Mutations in a nanobody designed against a Bacillus EndoU domain-containing protein

The target is an EndoU domain-containing protein from Bacillus, with the sequence: MLDTSLTIGGAFFPKDWNRVQVVDSIKEAYTNRVQIAPNKYVGQTSSGFKVEMIIENGEITTAYPKYTRR

The starting nanobody, numbered sequentially along its chain, is: QVQLQESGGGLVQPGGSLRLSCAASGRTDSSLRAGWFRQAPGKGREFVASINLITGYTDYTDSVKGRFTISRDNAKNTMYLQMNNLKPEDTATYYCARRFSLGPSRSGKSVDHWGQGTQVTVSS

Computed backbone of the complex, before any changes:
């Protein structure tokens, strides 16, 4: 799916995913989140990739997958 | 598809309280934010409150801060609006709303799904 309304930019979630799958992925990553920078978190998902999130004042403002390229 | 059904509206005296409910059916995980809007006769639909369904963070229009509380029960796919110290200017049809976008927005134009509305009337 190509739903750029979820981020200001970044990588796309899998092209054949619907909104439910995107939301479930972000929710899973949020639950598993680890802080990697002051406003930046990463979470493992069951889909085989991590999701990075920018969280400011309790709002997820950006979320995008981190694919392994190879 | 998400379908939204409001309940809990009614007639109440000034200073009274009501609790609105918005039950969602279908795949409710397709929304990242949920909220309430209201529309008084002859006016446009205006933002009341919203909640981020993942983090729980809330946003309120100024005229309801301290009087209204939005909350959610993700297990029941239901969102609530507790309205206290009601005033005649709170009289309106209240609509629940769901959005797929991440960023904060009070605009009704970004709403993906609307409920059918429930009437709240505050009168002596």

All structures and binding effects described here are computed rather than measured, and however plausible, they remain predictions.

The first candidate combines Ser30→Asp, Tyr57→Pro and Leu102→Ile in the nanobody, and predicted binding is essentially unchanged. In CDR1, Asp30 rests against the target's Arg19 and Val20, as serine does. In CDR2, Pro57 keeps tyrosine's contacts with target Gly58 and Glu59 but no longer reaches Asn57. In CDR3, Ile102 still meets target Leu6, Ile60 and Thr61 but gives up Thr62 and Ala63. Some of this packing appears dispensable, and the starting sequence remains the working design.

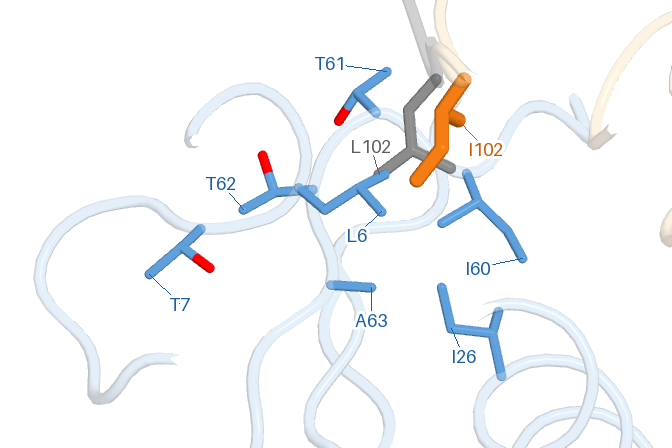
Leu102→Ile is shown with the old side chain in gray, the new one in orange, and target residues including Leu6, Ile60 and Thr61 in blue. The close-ups each come from a single predicted structure, whose polar contacts are dashed; the discussion ignores those that don't recur across predictions.

The next candidate, Ser101→Lys in CDR3, is computed to be neutral. Serine only grazes the target's Ser5, and lysine finds no lasting partner. Nearby, the nanobody's Phe100 loses some packing and its Asp112 loses a salt bridge to target Arg19, with no evident net cost. The mutation is not adopted.

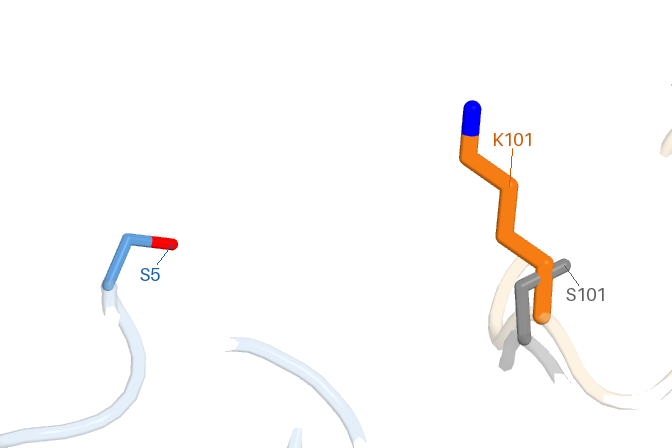
Ser101→Lys is shown beside target Ser5.

With Leu32→Gly in CDR1 and Phe100→Leu and Ser101→Ala in CDR3, predicted binding is weaker. In the working design, Leu32 and Phe100 both lie against target Leu6 and Val23, and the phenyl ring also reaches Asp3, Arg19 and Val22. The candidate cannot be placed reliably on the target, so its contacts are unknown. Shrinking two hydrophobic side chains on the same patch plausibly leaves it poorly covered, and the candidate is set aside.

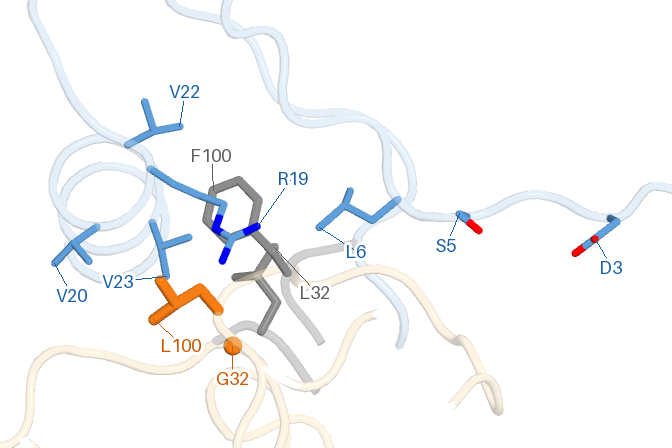
Phe100→Leu and Leu32→Gly are shown with target residues including Leu6, Arg19, Val22 and Val23.

Ser31→Asn in CDR1, made together with Phe100→Gly and Asp112→Leu in CDR3, is computed to be strongly unfavorable. No dependable model of the complex emerges. Ser31 has little to lose, since it only brushes target Val23, but glycine removes the whole ring at position 100, and leucine cannot replace the charge pairing between Asp112 and target Arg19. Either loss may contribute, and none of the three mutations is kept.

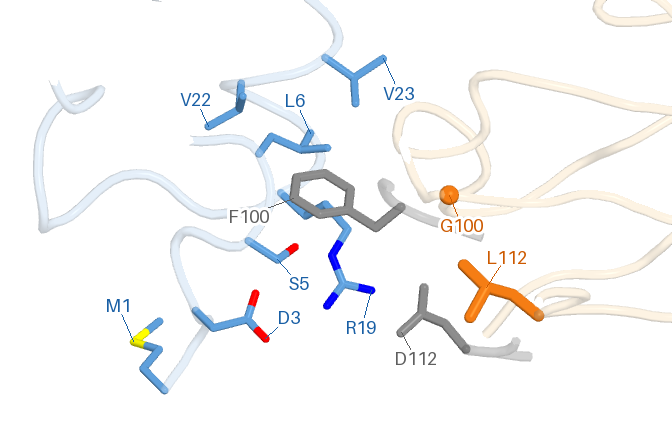
Phe100→Gly and Asp112→Leu are shown with target residues including Leu6, Arg19 and Val23.

The single CDR2 mutation Ile54→Tyr makes predicted binding much weaker. Isoleucine sits among Ile26, Lys27 and Tyr30 of the target's helix and Ile60 of its neighboring strand. With tyrosine, the nanobody has no well-defined position on the target. A likely reading is that this site cannot accommodate a long, rigid ring with a polar tip, and Ile54 stays.

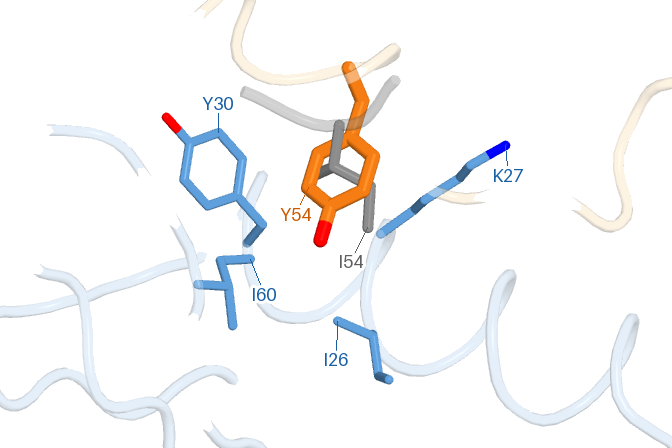
Ile54→Tyr is shown among target Ile26, Lys27, Tyr30 and Ile60.

Arg33→Lys, in CDR1, is computed to be favorable. Both side chains form a salt bridge with target Glu59, so the charge pairing survives with a smaller cationic group. Elsewhere, the nanobody's Asn52 loses its hydrogen bond to that glutamate, and Thr55 and Phe100 lose packing against target Gly58 and Asp3, respectively. Lysine may fit the space more easily, but the contacts do not explain the gain. Lys33 enters the working design.

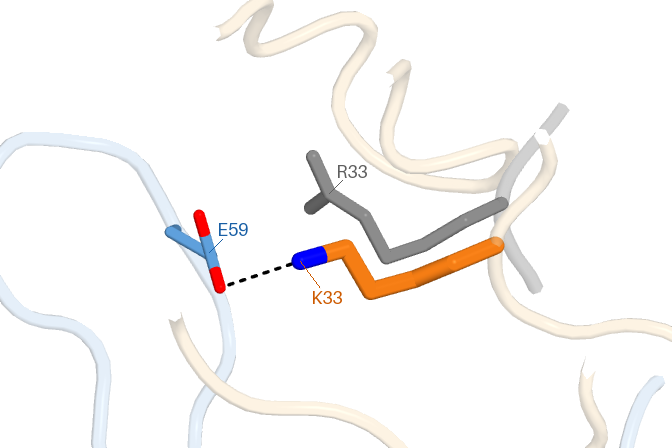
Arg33→Lys is shown beside target Glu59.

A candidate carrying Thr55→Leu in CDR2 with Phe100→Trp and Leu102→Tyr in CDR3 has far weaker predicted binding. In the working design, Thr55 touches target Tyr30 and Ile60 and hydrogen-bonds to the backbone of Gly58. Phe100 covers target Arg19, Val22 and Val23, while Leu102 lies on target Ile60 and Thr61. The mutations remove the threonine hydroxyl and enlarge all three side chains, which could crowd the interface, although the modelled complex is too uncertain to confirm this. The candidate is dropped.

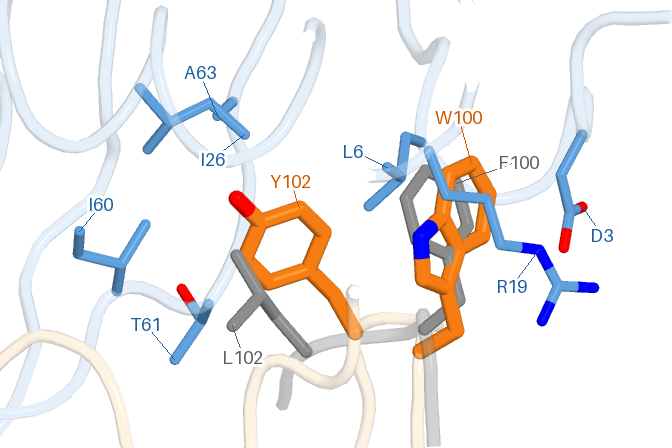
Leu102→Tyr and Phe100→Trp are shown with target residues including Leu6, Arg19, Ile60 and Thr61.

The combination of Thr55→Gln, Tyr57→Phe and Phe100→Leu is computed to be highly unfavorable. It yields no trustworthy binding geometry. Glutamine can form hydrogen bonds, but it may be too long to reproduce threonine's bond to the target's Gly58 backbone, and leucine offers the target helix less surface than phenylalanine. Position 57, which lies along target Asn57 to Glu59 in the working design, loses only a hydroxyl. The effects cannot be separated, and the working design stands.

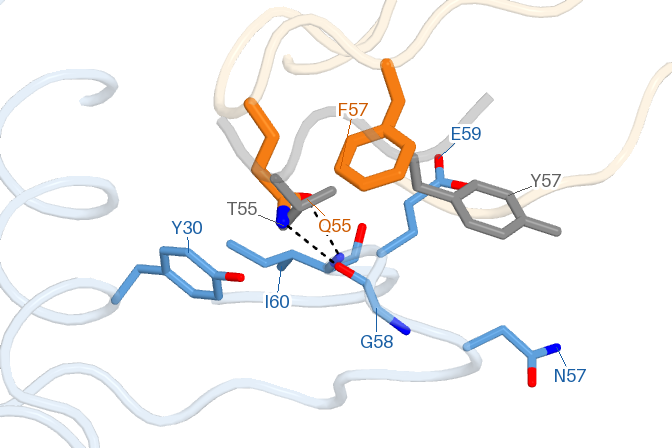
Thr55→Gln and Tyr57→Phe are shown with target Tyr30 and Asn57 through Ile60.

When Thr55→Tyr is joined by the CDR3 mutations Pro104→Arg and Asp112→Glu, predicted binding is much weaker. The new contacts cannot be assigned with confidence. Pro104 only skims target Glu59 and Thr61, and glutamate retains the charge with which Asp112 pairs with target Arg19. A bulky ring in place of the closely engaged Thr55 is thus a reasonable suspect, though it is not isolated here. All three mutations are discarded.

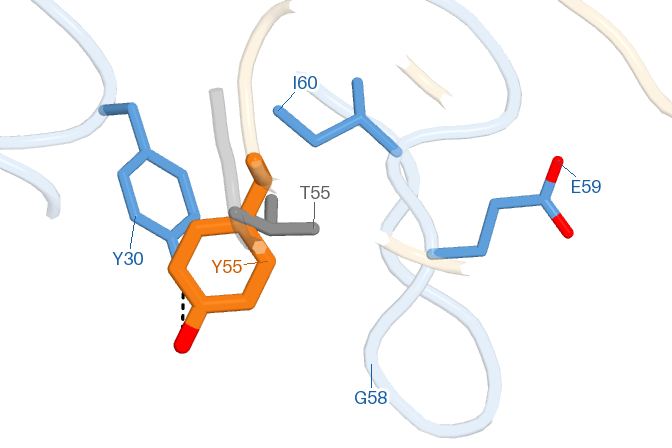
Thr55→Tyr is shown with target Tyr30, Gly58, Glu59 and Ile60.

The next candidate brings together Asn52→Ser in CDR2 and Ser101→Lys and Ser105→Leu in CDR3, and its predicted binding is stronger. None of the new residues holds a steady contact with the target, and of the old ones only Asn52 grazes it, at Glu59 and Ile60. The differences lie elsewhere: the nanobody's Gly103 gains a backbone-to-backbone hydrogen bond with target Ile60, and Leu102 exchanges contact with target Thr61 for Ala63. The mutations may act indirectly, by settling CDR3 against the target strand. No single one can be credited, and all three pass into the working design.

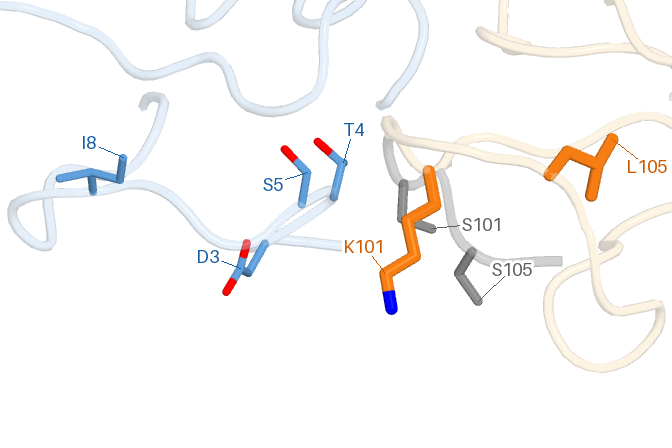
Ser101→Lys and Ser105→Leu are shown with target Asp3, Thr4, Ser5 and Ile8.

On its own, Thr55→Phe is computed to be strongly unfavorable. The candidate has no reliable placement on the target. Phenylalanine lacks the hydroxyl available for bonding to the target's Gly58 backbone, and it needs much more room beside Tyr30 and Ile60. Together with the candidates carrying leucine, glutamine or tyrosine here, this suggests that the position needs a side chain that is both small and able to hydrogen-bond. Thr55 is retained.

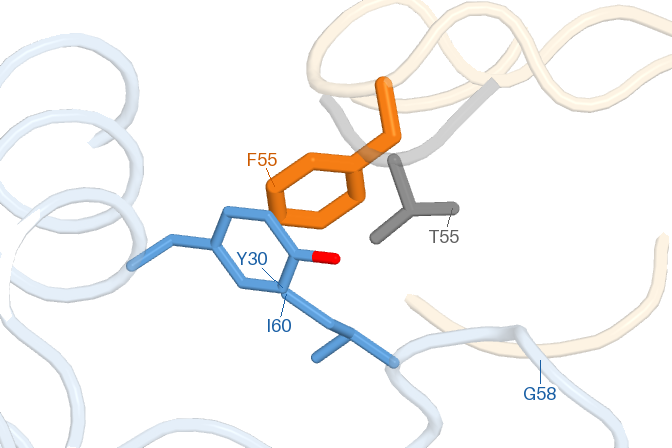
Thr55→Phe is shown with target Tyr30, Gly58 and Ile60.

Ile54→Met leaves predicted binding far weaker. Methionine keeps the contacts with target Lys27 and Ile60 and touches Ile26, but it loses Tyr30. Since both side chains are hydrophobic and similar in size, shape is the probable cause: a flexible, unbranched chain may fill this site less snugly than a compact, branched one. The mutation is rejected.

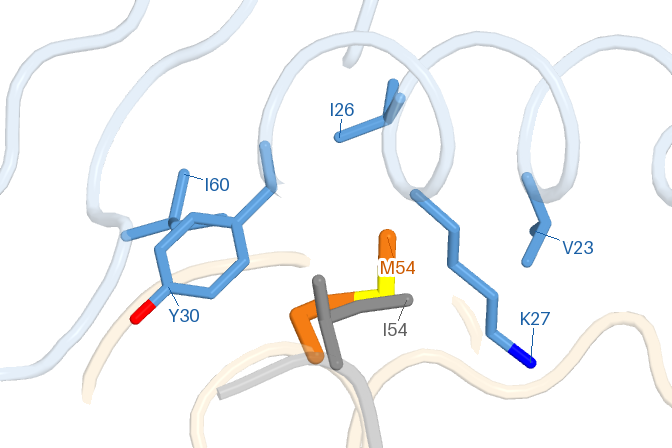
Ile54→Met is shown among target Val23, Ile26, Lys27, Tyr30 and Ile60.

With Tyr57→Gly, predicted binding stays about level. The tyrosine's packing along target Asn57, Gly58 and Glu59 shrinks to a faint touch on Gly58. Meanwhile, the nanobody's Lys33 gains packing on target Glu59, and Leu102 regains target Thr61. Either these contacts compensate or the ring contributes little despite the surface it covers. The working design keeps its tyrosine.

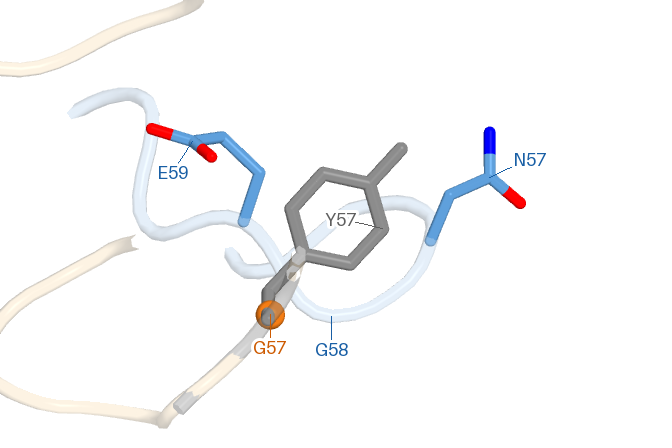
Tyr57→Gly is shown beside target Asn57, Gly58 and Glu59.

The CDR3 mutation Arg99→Trp gives stronger predicted binding. Neither side chain makes a persistent contact with the target. The nanobody's Leu102 picks up target Thr61, while Lys33 loses its salt bridge to target Glu59. These shifts do not readily account for the result, although an effect on the conformation of CDR3 is possible. Trp99 is carried forward.

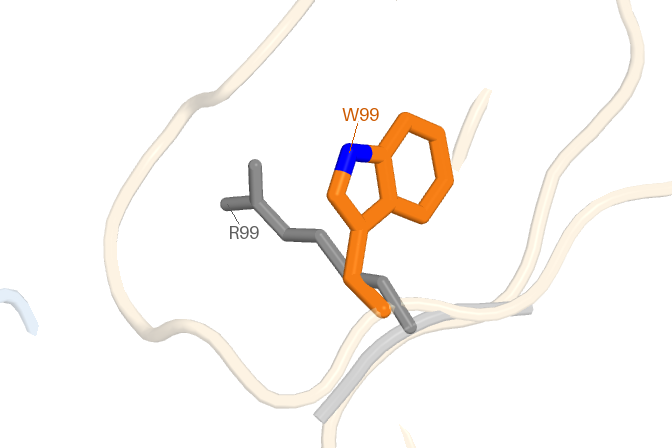
Arg99→Trp is shown with no target residue near enough to be drawn.

Ile54→Val is computed to make no appreciable difference. Valine reaches the same target residues as isoleucine, namely Ile26, Lys27, Tyr30 and Ile60, and the salt bridge from Lys33 to target Glu59 returns. Unlike methionine and tyrosine, valine shares isoleucine's branch at the β-carbon, which supports the inference that this site selects for a compact, branched shape. With nothing gained, isoleucine remains.

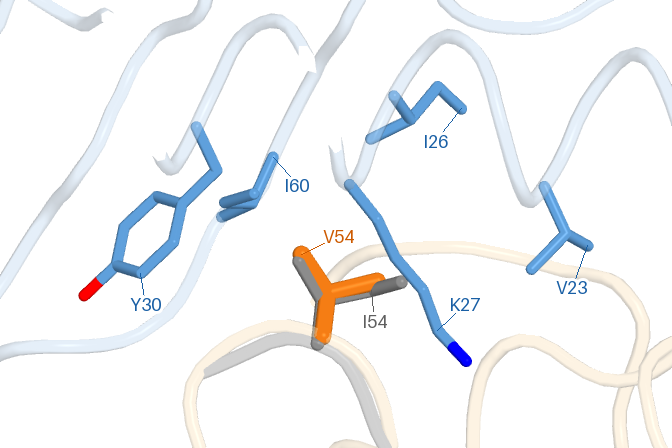
Ile54→Val is shown among target Val23, Ile26, Lys27, Tyr30 and Ile60.

For the candidate combining Tyr57→Ile with Gly103→Pro and Pro104→Tyr in CDR3, predicted binding is much weaker. Ile57 holds target Gly58 and Glu59 but not Asn57, Tyr104 now leans on target Glu59, and Lys33 regains its salt bridge to that residue. Pro103, however, only grazes target Thr61, and glycine's backbone hydrogen bond to target Ile60 is gone. Proline has no amide hydrogen and restricts the backbone, so it is the likeliest cause, particularly as position 57 tolerates even glycine. The mutations are not tested separately, and none is kept.

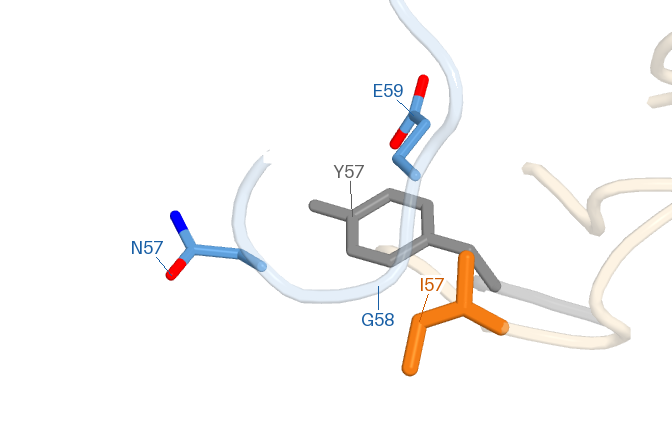
Tyr57→Ile is shown beside target Asn57, Gly58 and Glu59.

The best design overall therefore carries Arg33→Lys, Asn52→Ser, Arg99→Trp, Ser101→Lys and Ser105→Leu. Its predicted binding is far stronger than that of the starting nanobody, and its interface is modelled with moderate confidence.

Its sequence is: QVQLQESGGGLVQPGGSLRLSCAASGRTDSSLKAGWFRQAPGKGREFVASISLITGYTDYTDSVKGRFTISRDNAKNTMYLQMNNLKPEDTATYYCARWFKLGPLRSGKSVDHWGQGTQVTVSS

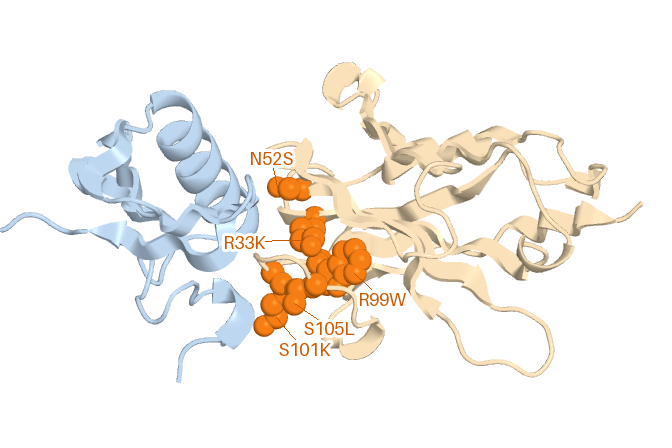
The whole final complex is shown with the target in pale blue, the nanobody in pale orange, and the side chains that differ from the start as orange spheres.

The predictions favor a binder that covers the target's helix and adjacent strand with closely fitted side chains. At nanobody position 54 they favor a β-branched hydrophobic residue, isoleucine or valine, against target Ile26, Lys27, Tyr30 and Ile60. At position 55 they favor threonine, which is small and hydrogen-bonds to the target's Gly58 backbone and, in the final model, to Glu59. On the less direct evidence of combined mutations, they favor Leu32 and Phe100 over the patch around target Val23, an aliphatic residue at 102 along the strand, and glycine at 103 for its backbone bond to target Ile60. Asp112 pairs with target Arg19, though that bridge may be dispensable, and position 57 is permissive.

The changes computed to be unfavorable, and so best avoided, are a ring or a long flexible chain at 54, bulk at 55, and combinations that replace Phe100 or put proline at 103. The predicted gains come from leaving this core intact and varying the residues around it, most of which make no steady contact with the target.